User: I have a nanobody designed against the putative cysteine protease YraA.

Target: MPSIDNAKIVIVATDGFEQSELTTPQKQLAEAGATVHVASPDGSNIKGWDKDHWGDETKADLKIEDIDVATYDAMVLPGGQINPDVLRADADVVQKIKDFAATGKTLAAICHAPWLLIEADLVRGKRLTSYNSIRTDLKNAGAEVVDEEVAQDGNLITSRNPGDLDAFCKTIVEAVSASRDKAAA

Starting design: EVQVVESGGGLVQPGGSLRLSCAASGFAAGGIITYIGWYRQAPGNQHERVAIIFRAGFAHYPDSVKGRFTISRDNAKNTGYLQMNSLKSEDTAVYYCATLIYEKGKPAREYWGQGTQVTVSS

Here is the predicted structure of the unmutated complex.
Amino acid sequence: MPSIDNAKIVIVATDGFEQSELTTPQKQLAEAGATVHVASPDGSNIKGWDKDHWGDETKADLKIEDIDVATYDAMVLPGGQINPDVLRADADVVQKIKDFAATGKTLAAICHAPWLLIEADLVRGKRLTSYNSIRTDLKNAGAEVVDEEVAQDGNLITSRNPGDLDAFCKTIVEAVSASRDKAAA
Amino acid sequence: EVQVVESGGGLVQPGGSLRLSCAASGFAAGGIITYIGWYRQAPGNQHERVAIIFRAGFAHYPDSVKGRFTISRDNAKNTGYLQMNSLKSEDTAVYYCATLIYEKGKPAREYWGQGTQVTVSS
């Protein structure tokens, strides 16, 4: 039985998420055996953004405030210019990300989503990557910023853009699998 | 109630310039304008987006106006601007401002102004 079977993963997003940065992890992590939930600010469905226009609607499973951080093996933060910029202004969302990070479980962010890591004060001294246009933001916040397909520093996984999604998801599966193998002992 | 008001339209000769303004108001304190977009519609055509700018200042343009139009925003004033240079007769249209506004506890919503006429004619 694959070690990610029965894992629970929550994707946190609002309207304007980069379309593929939610839907690809949703699909690939589920194919790897996880139950994947989408959490939105009020629990209502959210609409993606695809380049220069609105994309498809995605069903939300719960409100962000209702996330029980103890029950999830990973939290995934998709990017887009709208989504993380909106969420970083919501102190309750930022606090939920802090609460999840405190569990030590896998926290993954792609593209512009590392803005959320800045707001949560999770980047100082960490080796990470992001969409190229926000790397100065991360450096000024104290991160060791790299230009790599995936950067992993402990439980923190980051990637740059939709071209990195296969590697991003693979790294999440490996991290969750490794964490669950330890717990099973 | 959220209101979006455009201004700055008018009649201009080919090669001329206009600056459009878009002011948003009536949303809750602490609300944010995520993007400001400018759209145009000539009679018989669908809306064409000619510029969009996100809160952090990133802007995007279609090829039809790239290099001639510049979008900007003043986040403190909740106002966006469209500088239109080297205007052509093909730019004649009603120009609409659309804003996506997020207020805590509500879905983000897009609000449109009433439009301002731009006419490029000799």

How does it sit on the target?

Advisor: All three CDR loops take part. With each chain numbered sequentially, not by an antibody scheme, binder Tyr35, Ile52, Phe54 and Leu100 cover a hydrophobic patch formed by target Trp49, Trp54 and Ile82. Binder Ile32, Thr34 and Tyr102 gather around target Val86, and binder Arg49 hydrogen-bonds to the backbone of target Asp52. Salt bridges join binder Arg55 to target Asp85, and binder Lys104 to target Asp90 and Asp92.

All structures and binding changes here are computed, not measured.

User: Does the A108L variant show enhanced affinity over the starting design?

Advisor: Yes, predicted affinity is greatly enhanced. In CDR3, Ala108 only grazes target Asp15, whereas leucine rests against both Asp15 and Val86, probably filling space that a methyl group leaves open. Elsewhere, binder Tyr102 gains contact with target Ala89, although binder Tyr35 loses its hydrogen bond to target Trp54 and binder Phe58 leaves target Trp115 and Ser133. This design becomes the baseline.

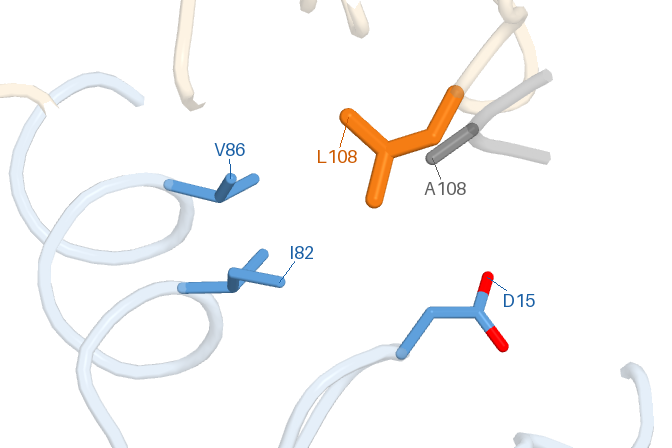
A108L beside target Asp15, Ile82 and Val86, with the old side chain gray, the new one orange and target residues blue. Throughout, dashed lines are the polar contacts of just the one model drawn; the text follows the consensus of the predictions, so the two can differ.

User: Good or bad for binding: R55K?

Advisor: Bad, by prediction, so Arg55 stays. Lysine at this CDR2 position keeps the salt bridge to target Asp85 and avoids arginine's closeness to the like-charged target Arg88. However, it no longer packs against Asp85, and binder Tyr102 loses target Ala89. Arginine's broad guanidinium group seems to offer more than charge alone.

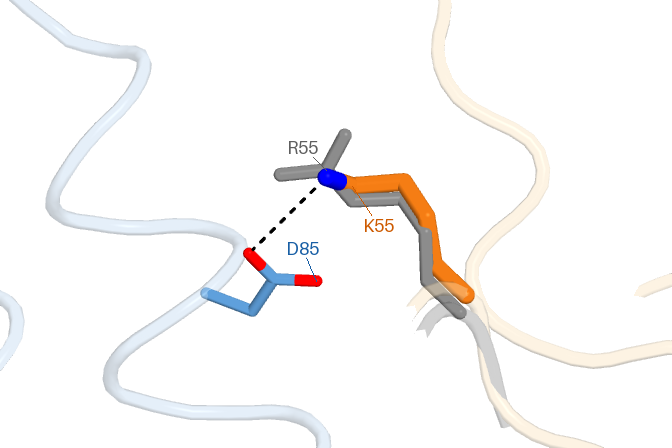
R55K beside target Asp85.

User: Is the interaction with the target likely to be reinforced by T34L?

Advisor: No, it is predicted to be undermined, and the baseline stands. Thr34 in CDR1 sits against target Ile82, while leucine meets Asp85 and Val86 instead. Binder Arg55 loses its packing against target Asp85, and binder Lys104 loses its salt bridges, suggesting that the larger side chain disturbs the surrounding fit.

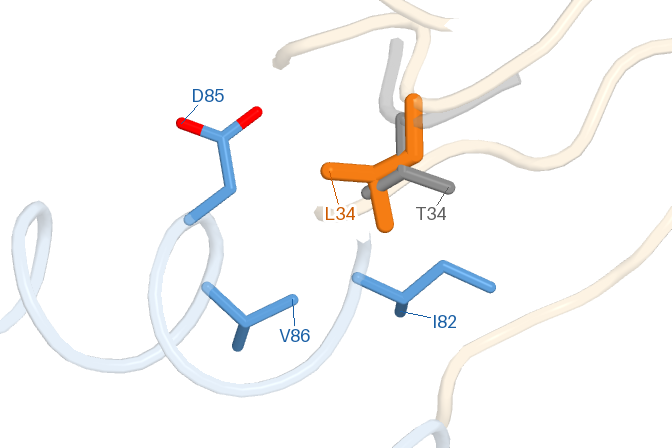
T34L with target Ile82, Asp85 and Val86.

User: How does Y102M change affinity for the target?

Advisor: It lowers predicted affinity sharply, so it is not kept. The Tyr102 ring in CDR3 spans target Val86 and Ala89, but methionine touches only Val86. Binder Lys104 also loses its salt bridge to target Asp90, though binder Tyr35 regains contact with target Trp54. A thin, flexible chain probably covers this helical surface less well than a ring.

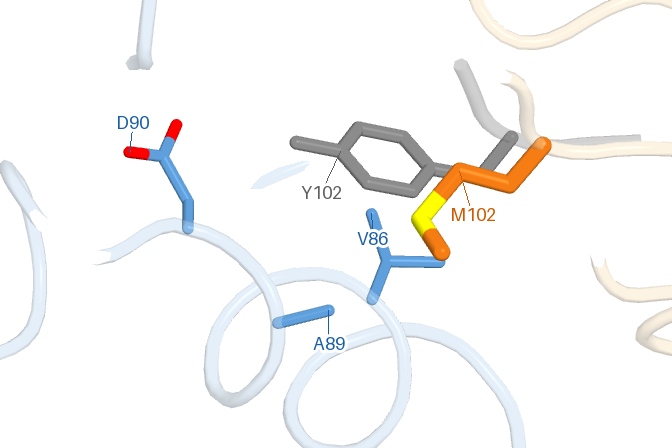
Y102M with target Val86, Ala89 and Asp90.

User: Does the F54W variant show enhanced affinity over the baseline?

Advisor: No, computed affinity is greatly diminished, and Phe54 stays. This CDR2 ring nestles among target Trp49, Gln81 and Ile82. The tryptophan variant cannot be placed reliably on the target, so there are no new contacts to interpret. The indole may simply be too large for the space.

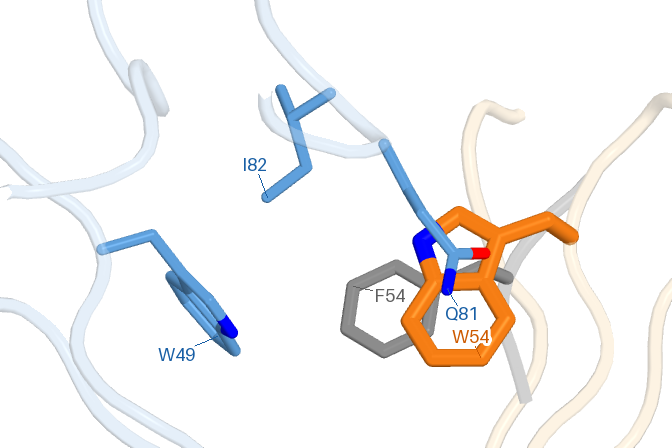
F54W with target Trp49, Gln81 and Ile82.

User: Good or bad for binding: F58E?

Advisor: Good, according to the prediction. Phe58 in CDR2 lies against target Gln81. Glutamate preserves that contact and adds a hydrogen bond to the same residue, which plausibly makes it a better partner for a polar amide. F58E joins A108L in the baseline.

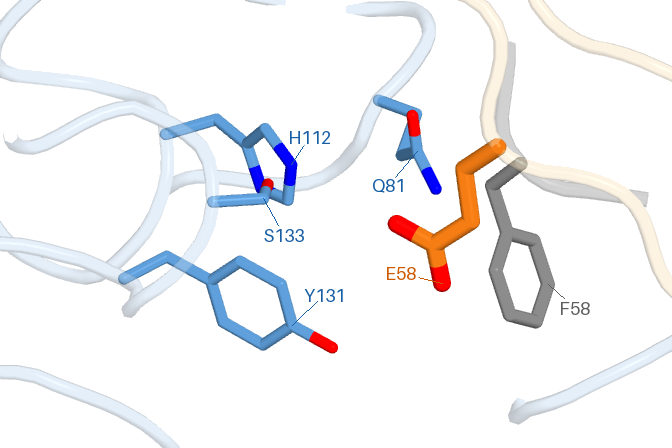
F58E with target Gln81, His112, Tyr131 and Ser133.

User: Is the interaction likely to be reinforced by I32Y+K104N?

Advisor: No, it is expected to weaken, so neither substitution is kept. In CDR1, Ile32 only brushes target Asp85 and Ala89, while tyrosine hydrogen-bonds to the Asp85 backbone and leans on Ala89. Binder Glu58 also gains a hydrogen bond to target Tyr131. In CDR3, however, Asn104 makes no lasting contact where lysine pairs with target Asp90 and Asp92. Losing those salt bridges may outweigh the gains, but this design does not separate the substitutions.

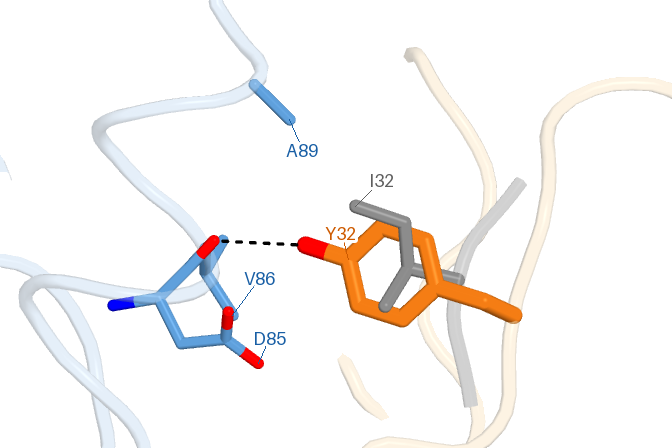
I32Y with target Asp85, Val86 and Ala89.

User: How does I52V+Y102R change affinity?

Advisor: It lowers modelled affinity substantially, leaving the baseline unchanged. Binder Ile52 in CDR2 rests on target Trp49, whereas the shorter valine merely skims target Asp52. Binder Arg102 keeps tyrosine's contact with target Val86 but misses Ala89. Binder Arg49 picks up target His53, yet both substituted positions give up nonpolar contact, and either could be responsible.

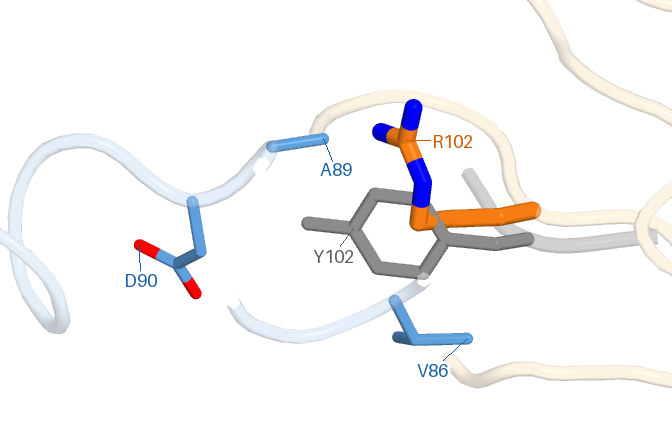
Y102R with target Val86, Ala89 and Asp90.

User: Does the F54R+A56D variant show enhanced affinity over the baseline?

Advisor: No, predicted affinity is much diminished, and the pair is dropped. In the baseline's CDR2, Phe54 meets target Trp49, Gln81 and Ile82, and Ala56 touches target Trp115. The variant has no dependable modelled arrangement. Placing charges against largely nonpolar surfaces is probably costly, though the share of each substitution is unknown.

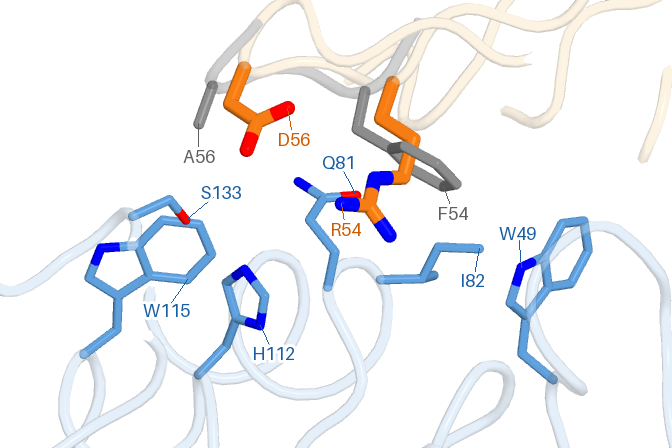
F54R+A56D with target Trp49, Gln81, Ile82 and Trp115 among the residues shown.

User: Good or bad for binding: F54N?

Advisor: Very bad, in the prediction, so Phe54 remains. How this variant would sit is uncertain. Asparagine is small and polar, and presumably cannot replace the ring's broad contact with target Trp49, Gln81 and Ile82.

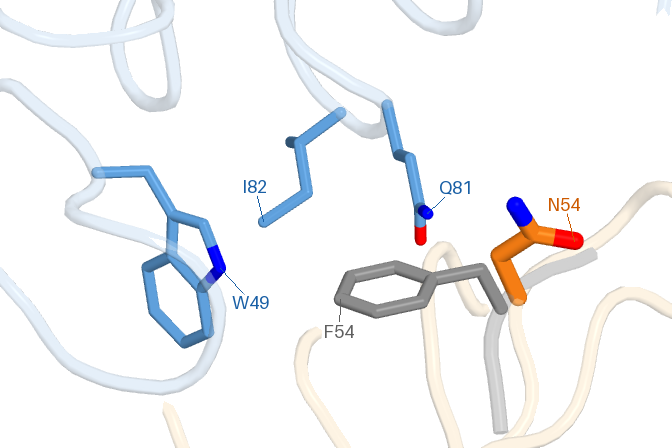
F54N with target Trp49, Gln81 and Ile82.

User: Is the interaction likely to be reinforced by E58Y+Y102L?

Advisor: No, it is predicted to be severely undermined, and the baseline holds. Binder Tyr58 still touches target Gln81 but lacks glutamate's hydrogen bond. Binder Leu102 reaches target Val86 but, unlike tyrosine, not Ala89. Both losses may matter, and a new contact between binder His60 and target Asp52 apparently does not compensate.

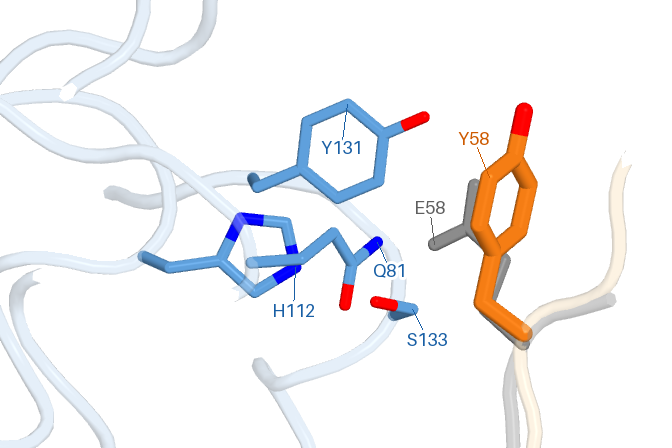
E58Y with target Gln81, His112, Tyr131 and Ser133.

User: How does Y35F+Y102W change affinity?

Advisor: It raises predicted affinity. In CDR1, Phe35 stays against target Trp49 and Ile82, giving up the hydrogen bond to target Trp54 that tyrosine makes in the current baseline. In CDR3, Trp102 covers target Val86 and Ala89 and extends to Asp90. Binder Lys104 now also packs against that aspartate, and binder Glu110 hydrogen-bonds to target Trp54. The wider ring and the replacement hydrogen bond are plausible reasons, but neither substitution can be credited alone. Both enter the baseline.

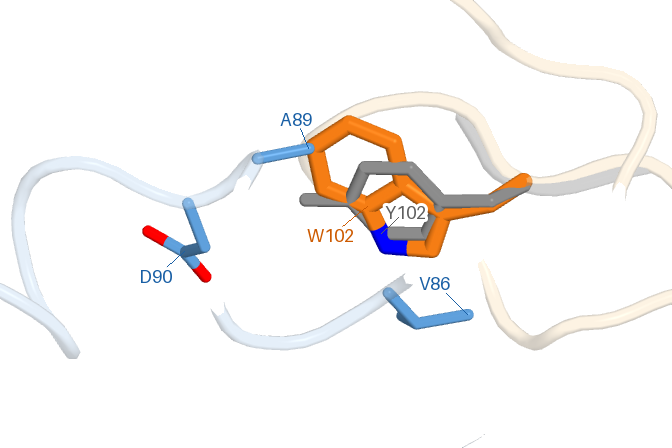
Y102W with target Val86, Ala89 and Asp90.

User: Does the L108Y variant show enhanced affinity over that baseline?

Advisor: No, computed affinity falls steeply, so Leu108 stays. Tyrosine touches target Asp15 and Val86 just as leucine does, so the contacts do not explain the drop. A long, rigid ring may fit this part of the CDR3 interface less comfortably.

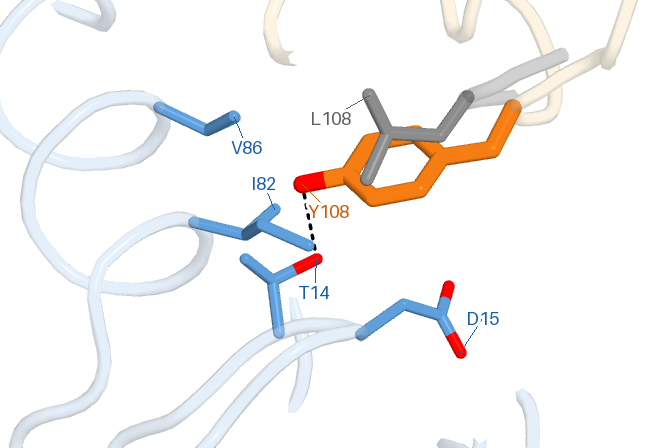
L108Y with target Thr14, Asp15, Ile82 and Val86.

User: Good or bad for binding: T34R?

Advisor: Very bad, as modelled, and Thr34 is retained. Arginine trades threonine's contact with target Ile82 for Asp85 and Val86, even forming a salt bridge with Asp85. Meanwhile, binder Trp102 loses target Ala89 and Asp90, and binder Lys104 stops packing against Asp90. As with leucine here, extra bulk in CDR1 seems to unsettle CDR3.

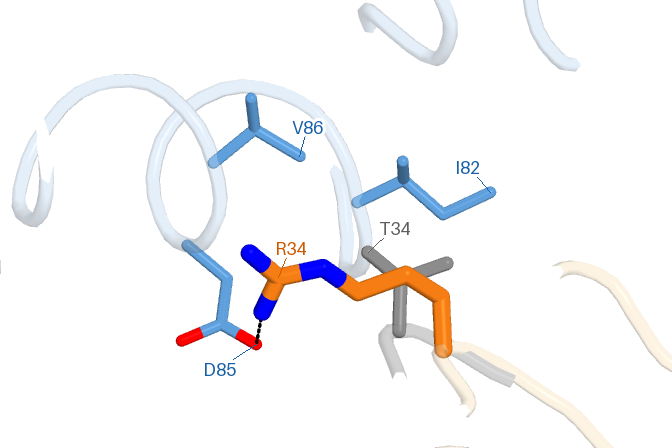
T34R with target Ile82, Asp85 and Val86.

User: Is the interaction likely to be reinforced by F54I?

Advisor: No, the prediction is a weaker interaction, so the baseline keeps Phe54. Isoleucine holds on to target Gln81 and Ile82 but loses Trp49, while binder Ile52 and His60 gain contact with target Asp52. An aliphatic side chain appears to do only part of the phenyl ring's job.

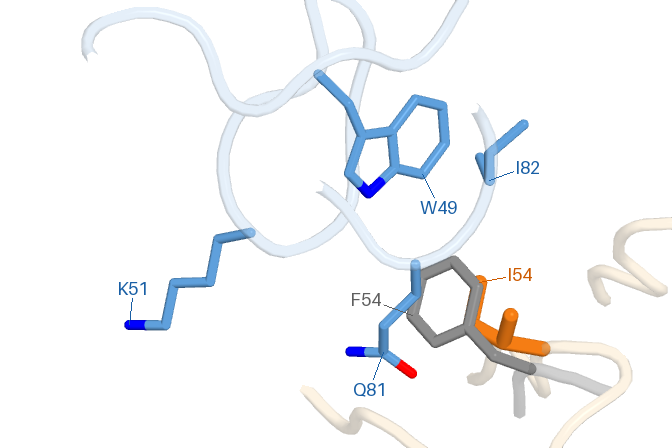
F54I with target Trp49, Lys51, Gln81 and Ile82.

User: Which design comes out best overall?

Advisor: The one carrying Y35F+F58E+Y102W+A108L. It is predicted to bind far better than the starting design, and its interface is modelled with confidence.

Final design: EVQVVESGGGLVQPGGSLRLSCAASGFAAGGIITFIGWYRQAPGNQHERVAIIFRAGEAHYPDSVKGRFTISRDNAKNTGYLQMNSLKSEDTAVYYCATLIWEKGKPLREYWGQGTQVTVSS

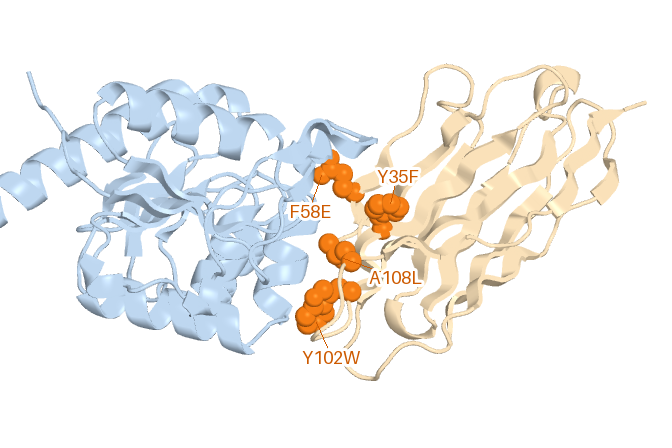
The whole final complex, with the target pale blue, the binder pale orange and the side chains that differ from the start as orange spheres.

User: What does this target want from a binder?

Advisor: The predictions favor a closely fitted hydrophobic center over target Trp49, Trp54 and Ile82, supplied by binder Phe35, Ile52, Phe54 and Leu100. At binder position 54, phenylalanine outranks the larger, polar and aliphatic alternatives tried. Around target Val86, they favor a medium-sized leucine at binder position 108 and an aromatic ring at 102 that also reaches target Ala89, with tryptophan doing best when paired with binder Phe35.

Around that center, they favor matched polar partners: binder Glu58 for target Gln81, binder Arg55 for target Asp85, and probably binder Lys104 for target Asp90 and Asp92. Binder Arg49 and Glu110 add hydrogen bonds to target Asp52 and Trp54, respectively, though neither position is varied here.

The predictions argue against replacing the binder's Phe54, putting a nonaromatic chain at 102, or adding bulk beyond threonine at 34 or leucine at 108. Even a new salt bridge or hydrogen bond can accompany lower predicted affinity when established contacts are lost along the way.